User: What is the target, and where does the nanobody sit on it?

Expert: It is a DUF4258 domain-containing protein from Cyanophyceae, possibly just one domain. The site takes in loop and helix residues near its N-terminus, with neighbouring helices, loops and strands. All structures and binding effects described here are computed, not measured.

User: These are the sequences, each numbered sequentially rather than by an antibody scheme.

Target: MNTHKQIQQIAATDELLDQAITLTPIRKPKDLNHLQRRQQQRAISNDMIRVAIAYGQQRSDRHGAIIYTLSDRQLKTSPYAKFTDTLRGLQVICLQDFQNLQILTTYWNFDSKRKARK

Starting nanobody: EVQLQASGGGFVQPGGSLRLSCAASGADFNLPAMGWFRQAPGKEREFVSAINLRIFTKHYYADSVKGRFTISRDNSKNTVYLQMNSLRAEDTATYYCAWLYILRGEPRAAYWGQGTQVTVSS

The predicted pose of the binder on its target:
């Protein structure tokens, strides 16, 4: 209730979130709702995905996927710093098809949780 | 830790041009946006220009510099430039590179670099 709504409220005003990016699942299996179901099961909203794309550490793999990871460092210097416990470790994996960004999957990177718990 | 190094300042006559550079260095960073603020003696630091460094590039300018200043980036993503043309005496200030974000049109610096002095005088 509160945390996802608060993130949504900030995200609505954040001009660095690329409003032109279409968050479309890449060709998925026959289950057309697959990405949405995984987002619900993992408590990942579309606004959280946009935050990861705008602020996350970006790297590419050898096959053209772009991986965005929200770490404590990126979050602490962003408008979402007070939500670091909620956002840390979010990974968004995408393909860039010229002028579009297609979402392959999202998940939590458990290695990123180590900082908060010694 | 991220370090922002501004350079390219100097002395120039009114109507002249200068090009400022901001190089970002440090471990494990991907900056979402970089930009420039300036501060004249006795005045508050004010926004000048910013550029979004992510997938879709966007440029931002304070009204006082639109049409005279152009912000750009190197393809390396680690260096941002401010081309300042048609300089005026009121552009005299220390120029600071910053890592920033923009909420409701209001730029907020999350991290400041060292400044470089620009002096416009005849």
């Amino acid at each position: 209730m509160n945390t996802h709504k608060q993130i949504q409220q900030i995200a609505a005003t954040d001009e660095l979130l690329d409003q032109a990016i279409t968050l479309t699942p890449i060709r998925k299996p026959k289950d057309l709702n697959h990405l949405q179901r995984r987002q619900q099961q993992r408590a990942i909203s579309n606004d959280m995905i946009r935050v990861a794309i705008a602020y996350g550490q970006q790297r590419s793999d050898r096959h053209g996927a772009i991986i965005y990871t929200l770490s404590d460092r990126q979050l602490k210097t962003s408008p979402y710093a007070k939500f670091t416990d909620t956002l840390r470790g979010l990974q968004v994996i995408c393909l860039q098809d010229f002028q579009n960004l297609q979402i392959l999957t999202t998940y939590w990177n458990f290695d990123s949780k180590r900082k908060a718990r010694k | 830790e991220v370090q922002l190094q501004a350079s390219g300042g100097g002395f120039v006559q009114p109507g002249g041009s200068l090009r400022l550079s901001c190089a970002a260095s440090g471990a494990d960073f991907n900056l979402p946006a970089m930009g420039w603020f300036r501060q004249a003696p006795g005045k508050e630091r004010e926004f000048v220009s910013a550029i979004n460094l992510r997938i879709f590039t966007k440029h931002y300018y304070a009204d006082s510099v639109k049409g005279r200043f152009t912000i750009s980036r190197d393809n390396s993503k680690n260096t941002v430039y401010l081309q300042m043309n048609s300089l005026r005496a009121e552009d005299t200030a220390t120029y600071y590179c910053a890592w920033l974000y923009i909420l409701r049109g209001e730029p907020r610096a999350a991290y400041w670099g060292q400044g470089t002095q620009v002096t416009v005088s005849s």

What does the mutation L103N in CDR3 do?

Expert: Predicted affinity falls sharply. Leucine rests against target D14 and P79, whereas asparagine yields no reliable pose. A polar amide is probably a poor partner for the proline ring.

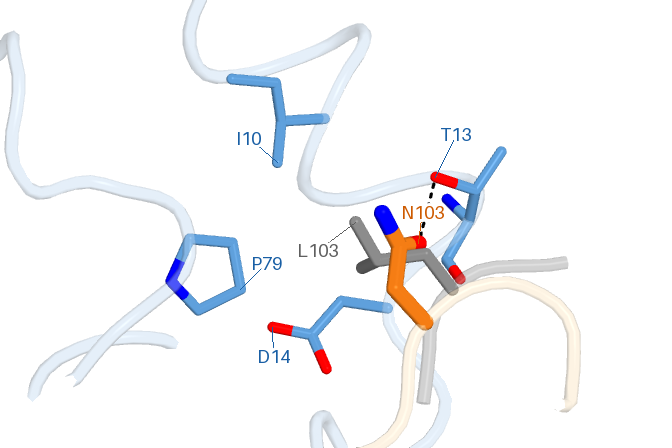
L103N near target I10, T13, D14 and P79, with the old side chain gray, the new one orange and target residues blue. Only one of the repeated predictions is pictured each time, with dashes for its possible hydrogen bonds; the text goes by what most predictions agree on, which may be fewer bonds.

User: What about D28L in CDR1?

Expert: Predicted affinity holds level. Aspartate only grazes target Q57, R73 and Q74, and leucine grazes Q57, so little seems at stake.

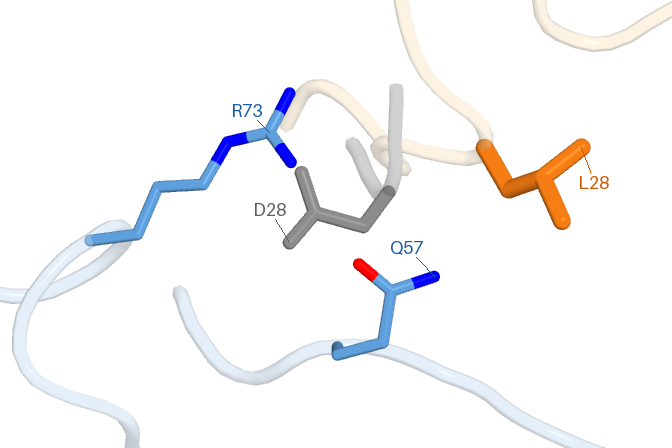
D28L beside target Q57 and R73.

User: And F56K+R104H, in CDR2 and CDR3?

Expert: Together they leave predicted affinity about the same. Binder residue 56 trades target I21 and Q99 for D18, whose charge may suit lysine. Histidine keeps arginine's packing and backbone hydrogen bond with target T13.

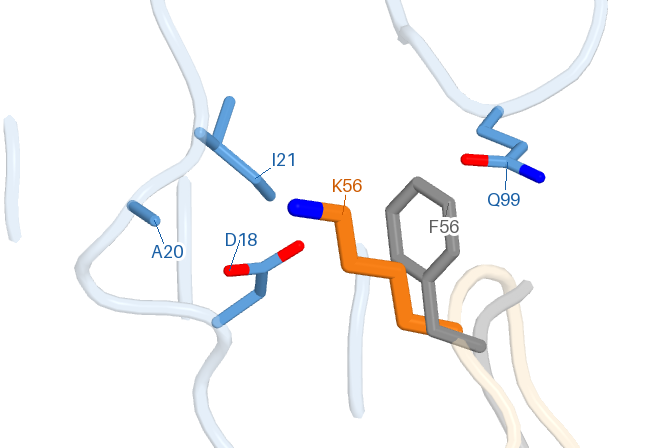
F56K with target D18, A20, I21 and Q99.

User: How does D28K fare?

Expert: Predicted affinity hardly moves. Lysine merely brushes target Q57 and Q74, suggesting that charge matters little at this edge.

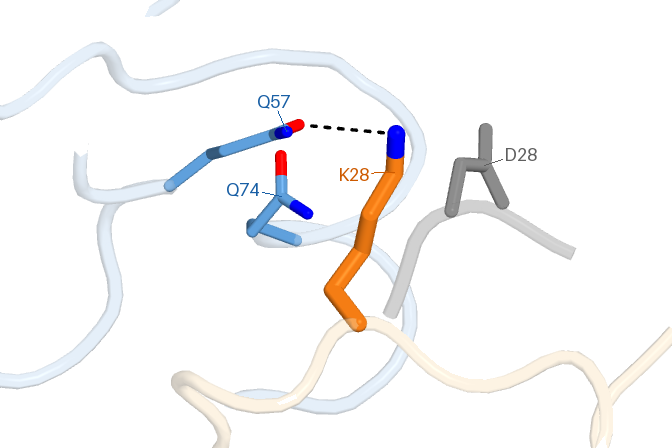
D28K near target Q57 and Q74, with the old binder overlaid on the new pose.

User: What happens with Y101H in CDR3?

Expert: Predicted affinity falls. Tyrosine lies against target L16, Y55, S78 and P79, but the smaller histidine retains only P79. Binder A110 also loses target T77.

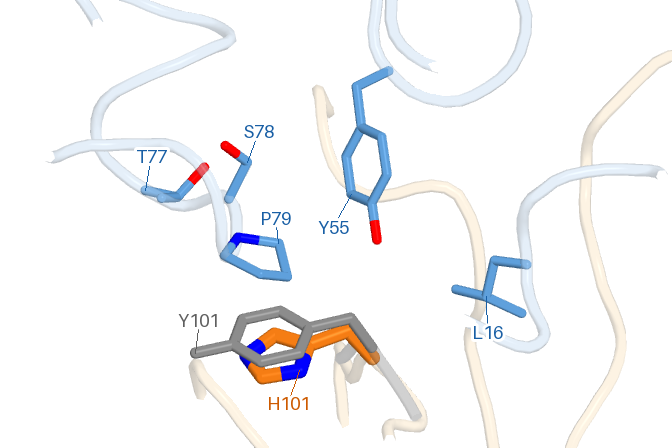
Y101H among target L16, Y55, T77, S78 and P79.

User: And L100I+R104K, both in CDR3?

Expert: There is no appreciable change in predicted affinity. Either side chain at binder position 100 just skims target L16, and lysine preserves arginine's positive charge and its contacts with target T13.

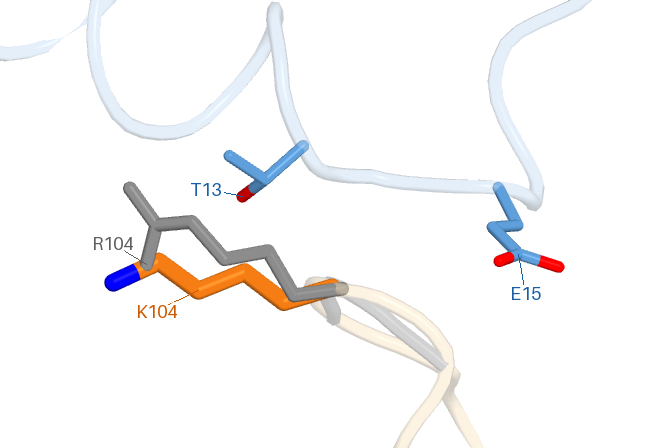
R104K beside target T13 and E15.

User: What does Y101Q do?

Expert: Predicted affinity falls steeply. The ring's packing against target L16, Y55, S78 and P79 gives way to an uncertain pose. Flexible, polar glutamine presumably cannot replace that broad aromatic surface.

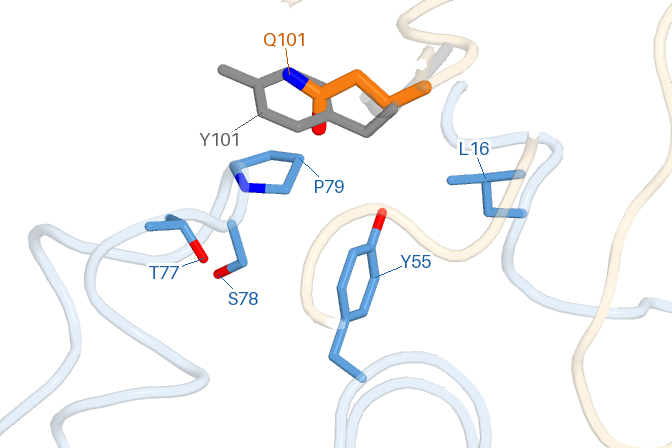
Y101Q with target L16, Y55, T77, S78 and P79.

User: How about I55Y in CDR2?

Expert: Predicted affinity rises, and this becomes the parent sequence. Isoleucine packs only against target L101. Tyrosine also reaches target D18, I53 and Q99 and hydrogen-bonds to D18, although binder F56 loses Q99. A large ring with a polar tip appears to suit this mixed surface.

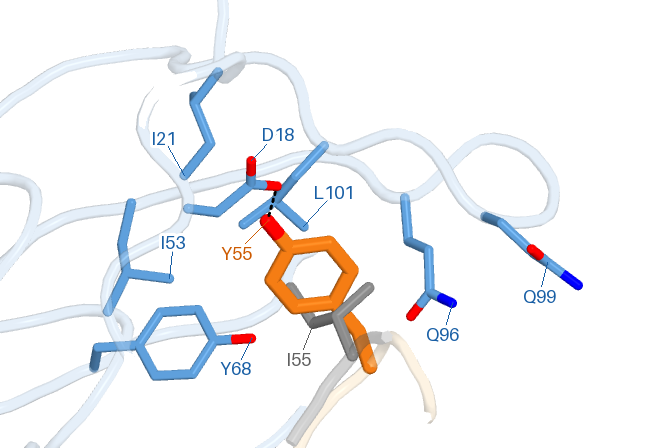
I55Y among target D18, I53, Q99 and L101.

User: What does R104L do on that background?

Expert: Predicted affinity falls. Packing and backbone bonding with target T13 persist, so the contacts don't explain it. Since histidine and lysine are tolerated in paired mutations, the position may prefer a polar or basic side chain.

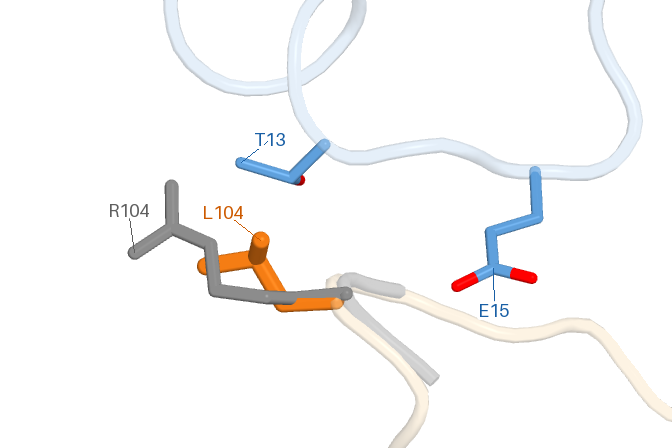
R104L beside target T13 and E15.

User: And I102N in CDR3?

Expert: It brings a large fall in predicted affinity. Isoleucine packs against target E15 and forms a backbone-to-backbone hydrogen bond with it, while asparagine gives no dependable pose. Isoleucine's shape may help hold that backbone pairing.

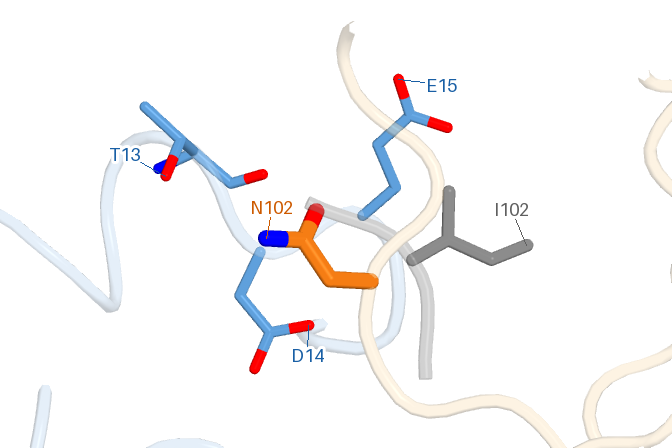
I102N near target T13, D14 and E15.

User: What about L103V?

Expert: Predicted affinity rises, so valine joins the parent sequence. It keeps leucine's contacts with target D14 and P79 and adds I10. Binder G105 loses its hydrogen bond to target E15, but binder K58 gains a salt bridge with E15 and framework Y60 packs against it. The shorter nonpolar side chain may let the nanobody settle differently.

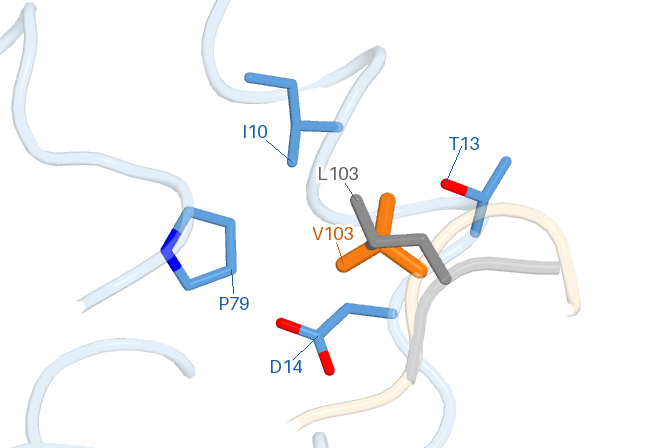
L103V with target I10, T13, D14 and P79.

User: And L31I+R54Q, in CDR1 and CDR2?

Expert: Predicted affinity is essentially unchanged. Binder residue 31 loses its hold on target Y55. Arginine's hydrogen bonds to target Q58 and the backbone of A54 and G56 give way to glutamine's bond to the L16 backbone and packing on A54, which may compensate.

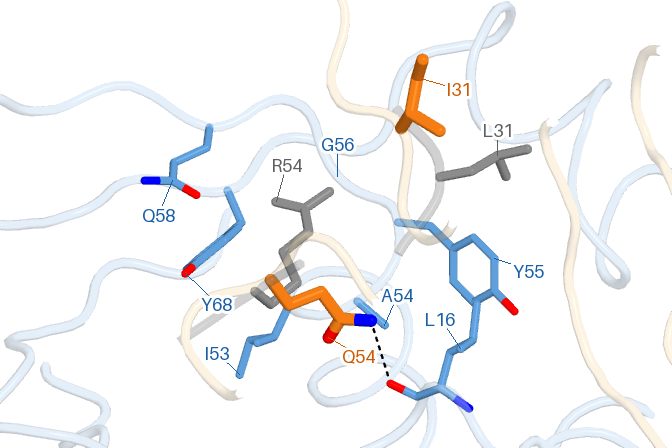
R54Q and L31I near target L16, A54, Y55, G56 and Q58.

User: How does I102A fare?

Expert: Predicted affinity falls heavily. Isoleucine's contacts with target E15 are replaced by no trustworthy pose. Alanine is nonpolar but probably too small to support the loop.

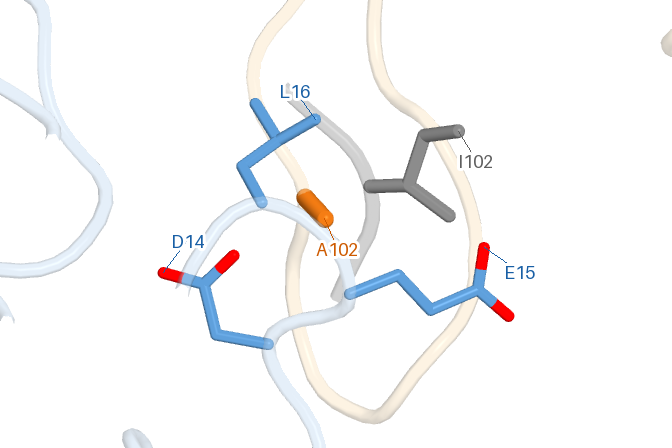
I102A beside target D14, E15 and L16.

User: And I102F?

Expert: Predicted affinity falls a long way. Phenylalanine packs on target E15 and L16 but loses the backbone bond to E15, and binder V103 loses target I10. The ring likely shifts the loop.

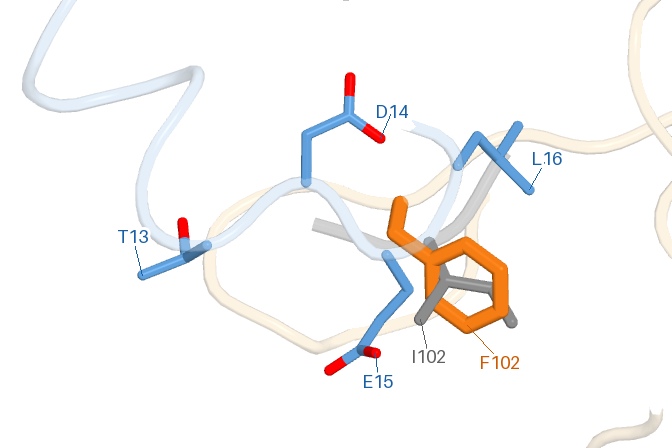
I102F with target T13, D14, E15 and L16.

User: What does Y55D in the binder's CDR2 do?

Expert: The fall in predicted affinity is large. In the parent sequence, tyrosine hydrogen-bonds to target D18 and also packs on I53, Q96, Q99 and L101. Aspartate makes no lasting contact, plausibly because it is short and repelled by D18.

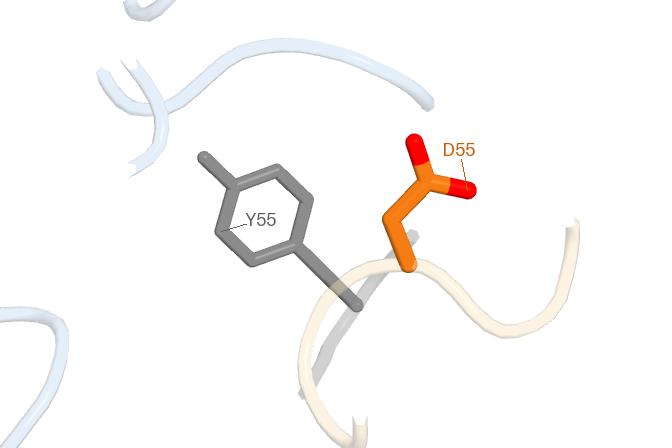
Binder Y55D, with the old binder overlaid on the new pose and no target residue close enough to draw.

User: What about Y101H in the current parent sequence?

Expert: Predicted affinity falls sharply here. Tyrosine packs against target Y55, S78 and P79, while histidine now gives no reliable pose. The earlier gains apparently cannot cover for the smaller, more polar ring.

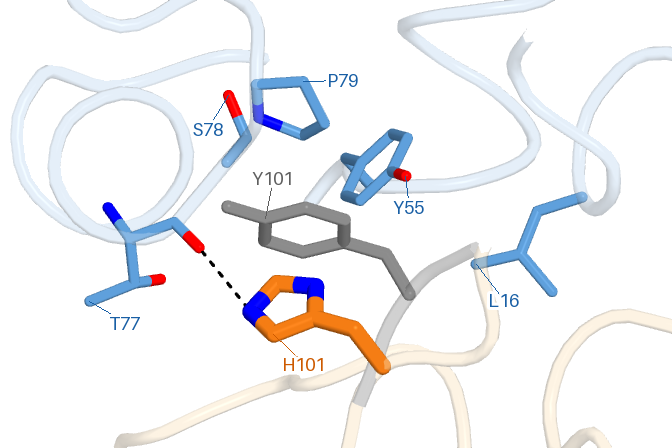
Y101H near target L16, Y55, T77, S78 and P79.

User: And N30P+W99H, in CDR1 and CDR3?

Expert: Predicted affinity rises, and both mutations enter the parent sequence. Binder residue 30 goes from brushing target Y55 and Q74 to brushing T77, and residue 99 has no stable contact before or after. Elsewhere, binder N52 gains packing on target L16, and binder T57 a backbone hydrogen bond to target Q99. The effect may come through loop shape, and neither mutation can be credited alone.

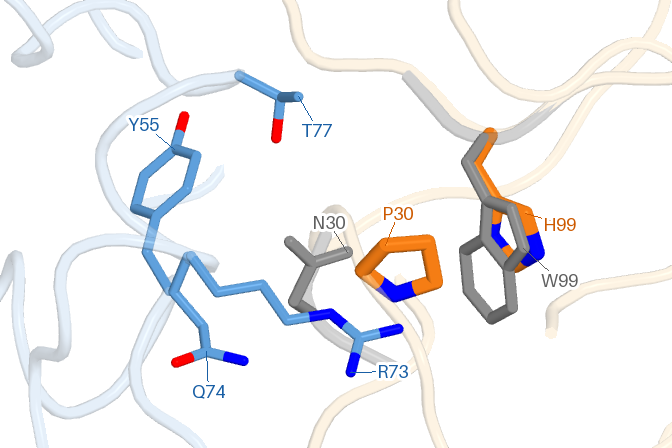
N30P and W99H with target Y55, R73, Q74 and T77.

User: What happens with R54H+Y111F, in CDR2 and CDR3?

Expert: Predicted affinity falls steeply. Arginine hydrogen-bonds to target Q58 and the backbone of I53, A54 and G56, but histidine keeps only A54. Binder residue 111 still packs on target T77, while binder L31 and P32 lose contacts. Histidine's shorter reach may matter, though this round cannot separate the two mutations.

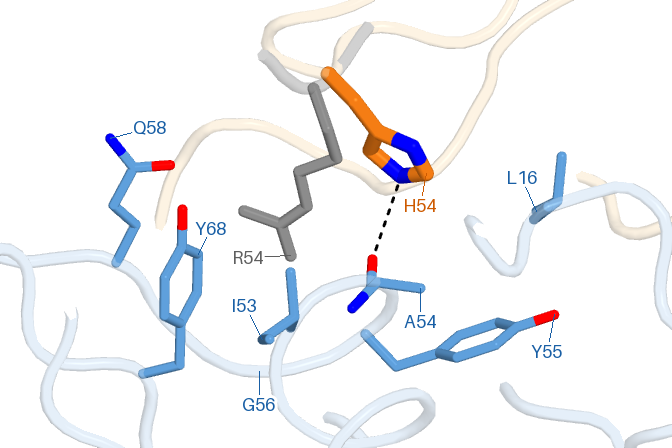
R54H among target I53, A54, G56 and Q58.

User: And I102M?

Expert: Predicted affinity falls markedly. Isoleucine packs on target E15 and L16 and bonds to the E15 backbone, whereas methionine only grazes both. Taken with asparagine, alanine and phenylalanine, this suggests that the position needs isoleucine's compact, branched shape.

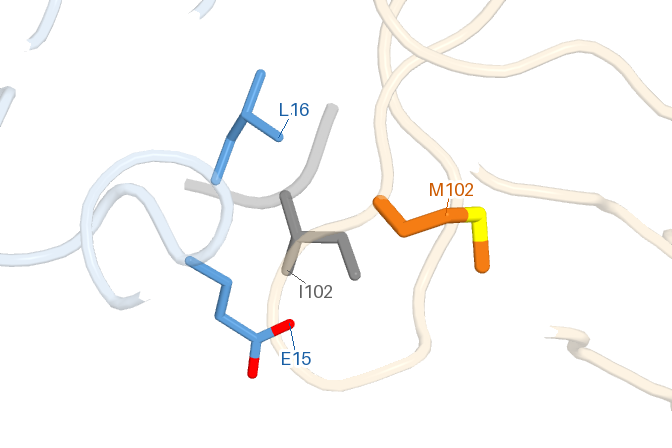
I102M beside target E15 and L16.

User: Which design comes out best overall?

Expert: It is N30P+I55Y+W99H+L103V, with a confidently modelled interface and predicted affinity far above the start.

Its sequence: EVQLQASGGGFVQPGGSLRLSCAASGADFPLPAMGWFRQAPGKEREFVSAINLRYFTKHYYADSVKGRFTISRDNSKNTVYLQMNSLRAEDTATYYCAHLYIVRGEPRAAYWGQGTQVTVSS

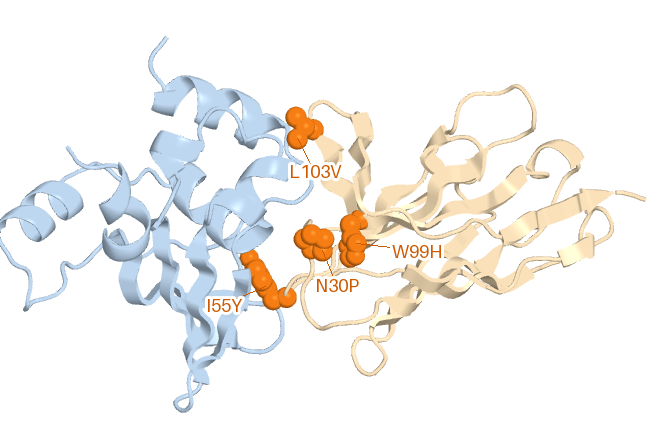
The final complex, with the target pale blue, the binder pale orange and side chains that differ from the start as orange spheres.

User: So what does this target want from a binder?

Expert: The predictions favor a CDR3 paired backbone-to-backbone with target T13 and E15. That stretch does best with tyrosine at binder position 101 against target Y55, S78 and P79, isoleucine at 102, a small nonpolar valine at 103 near target I10, and a polar or basic residue at 104.

In CDR2, they favor tyrosine at 55, spanning target D18 to L101, and probably a long hydrogen-bond donor at 54, with binder K58 and Y60 flanking target E15. Proline at binder position 30 and histidine at 99 are favored as a pair, while 28 tolerates very different side chains.

They argue against smaller polar residues at binder position 101, any tested replacement at 102, asparagine at 103, leucine at 104, aspartate at 55 and the combination R54H+Y111F.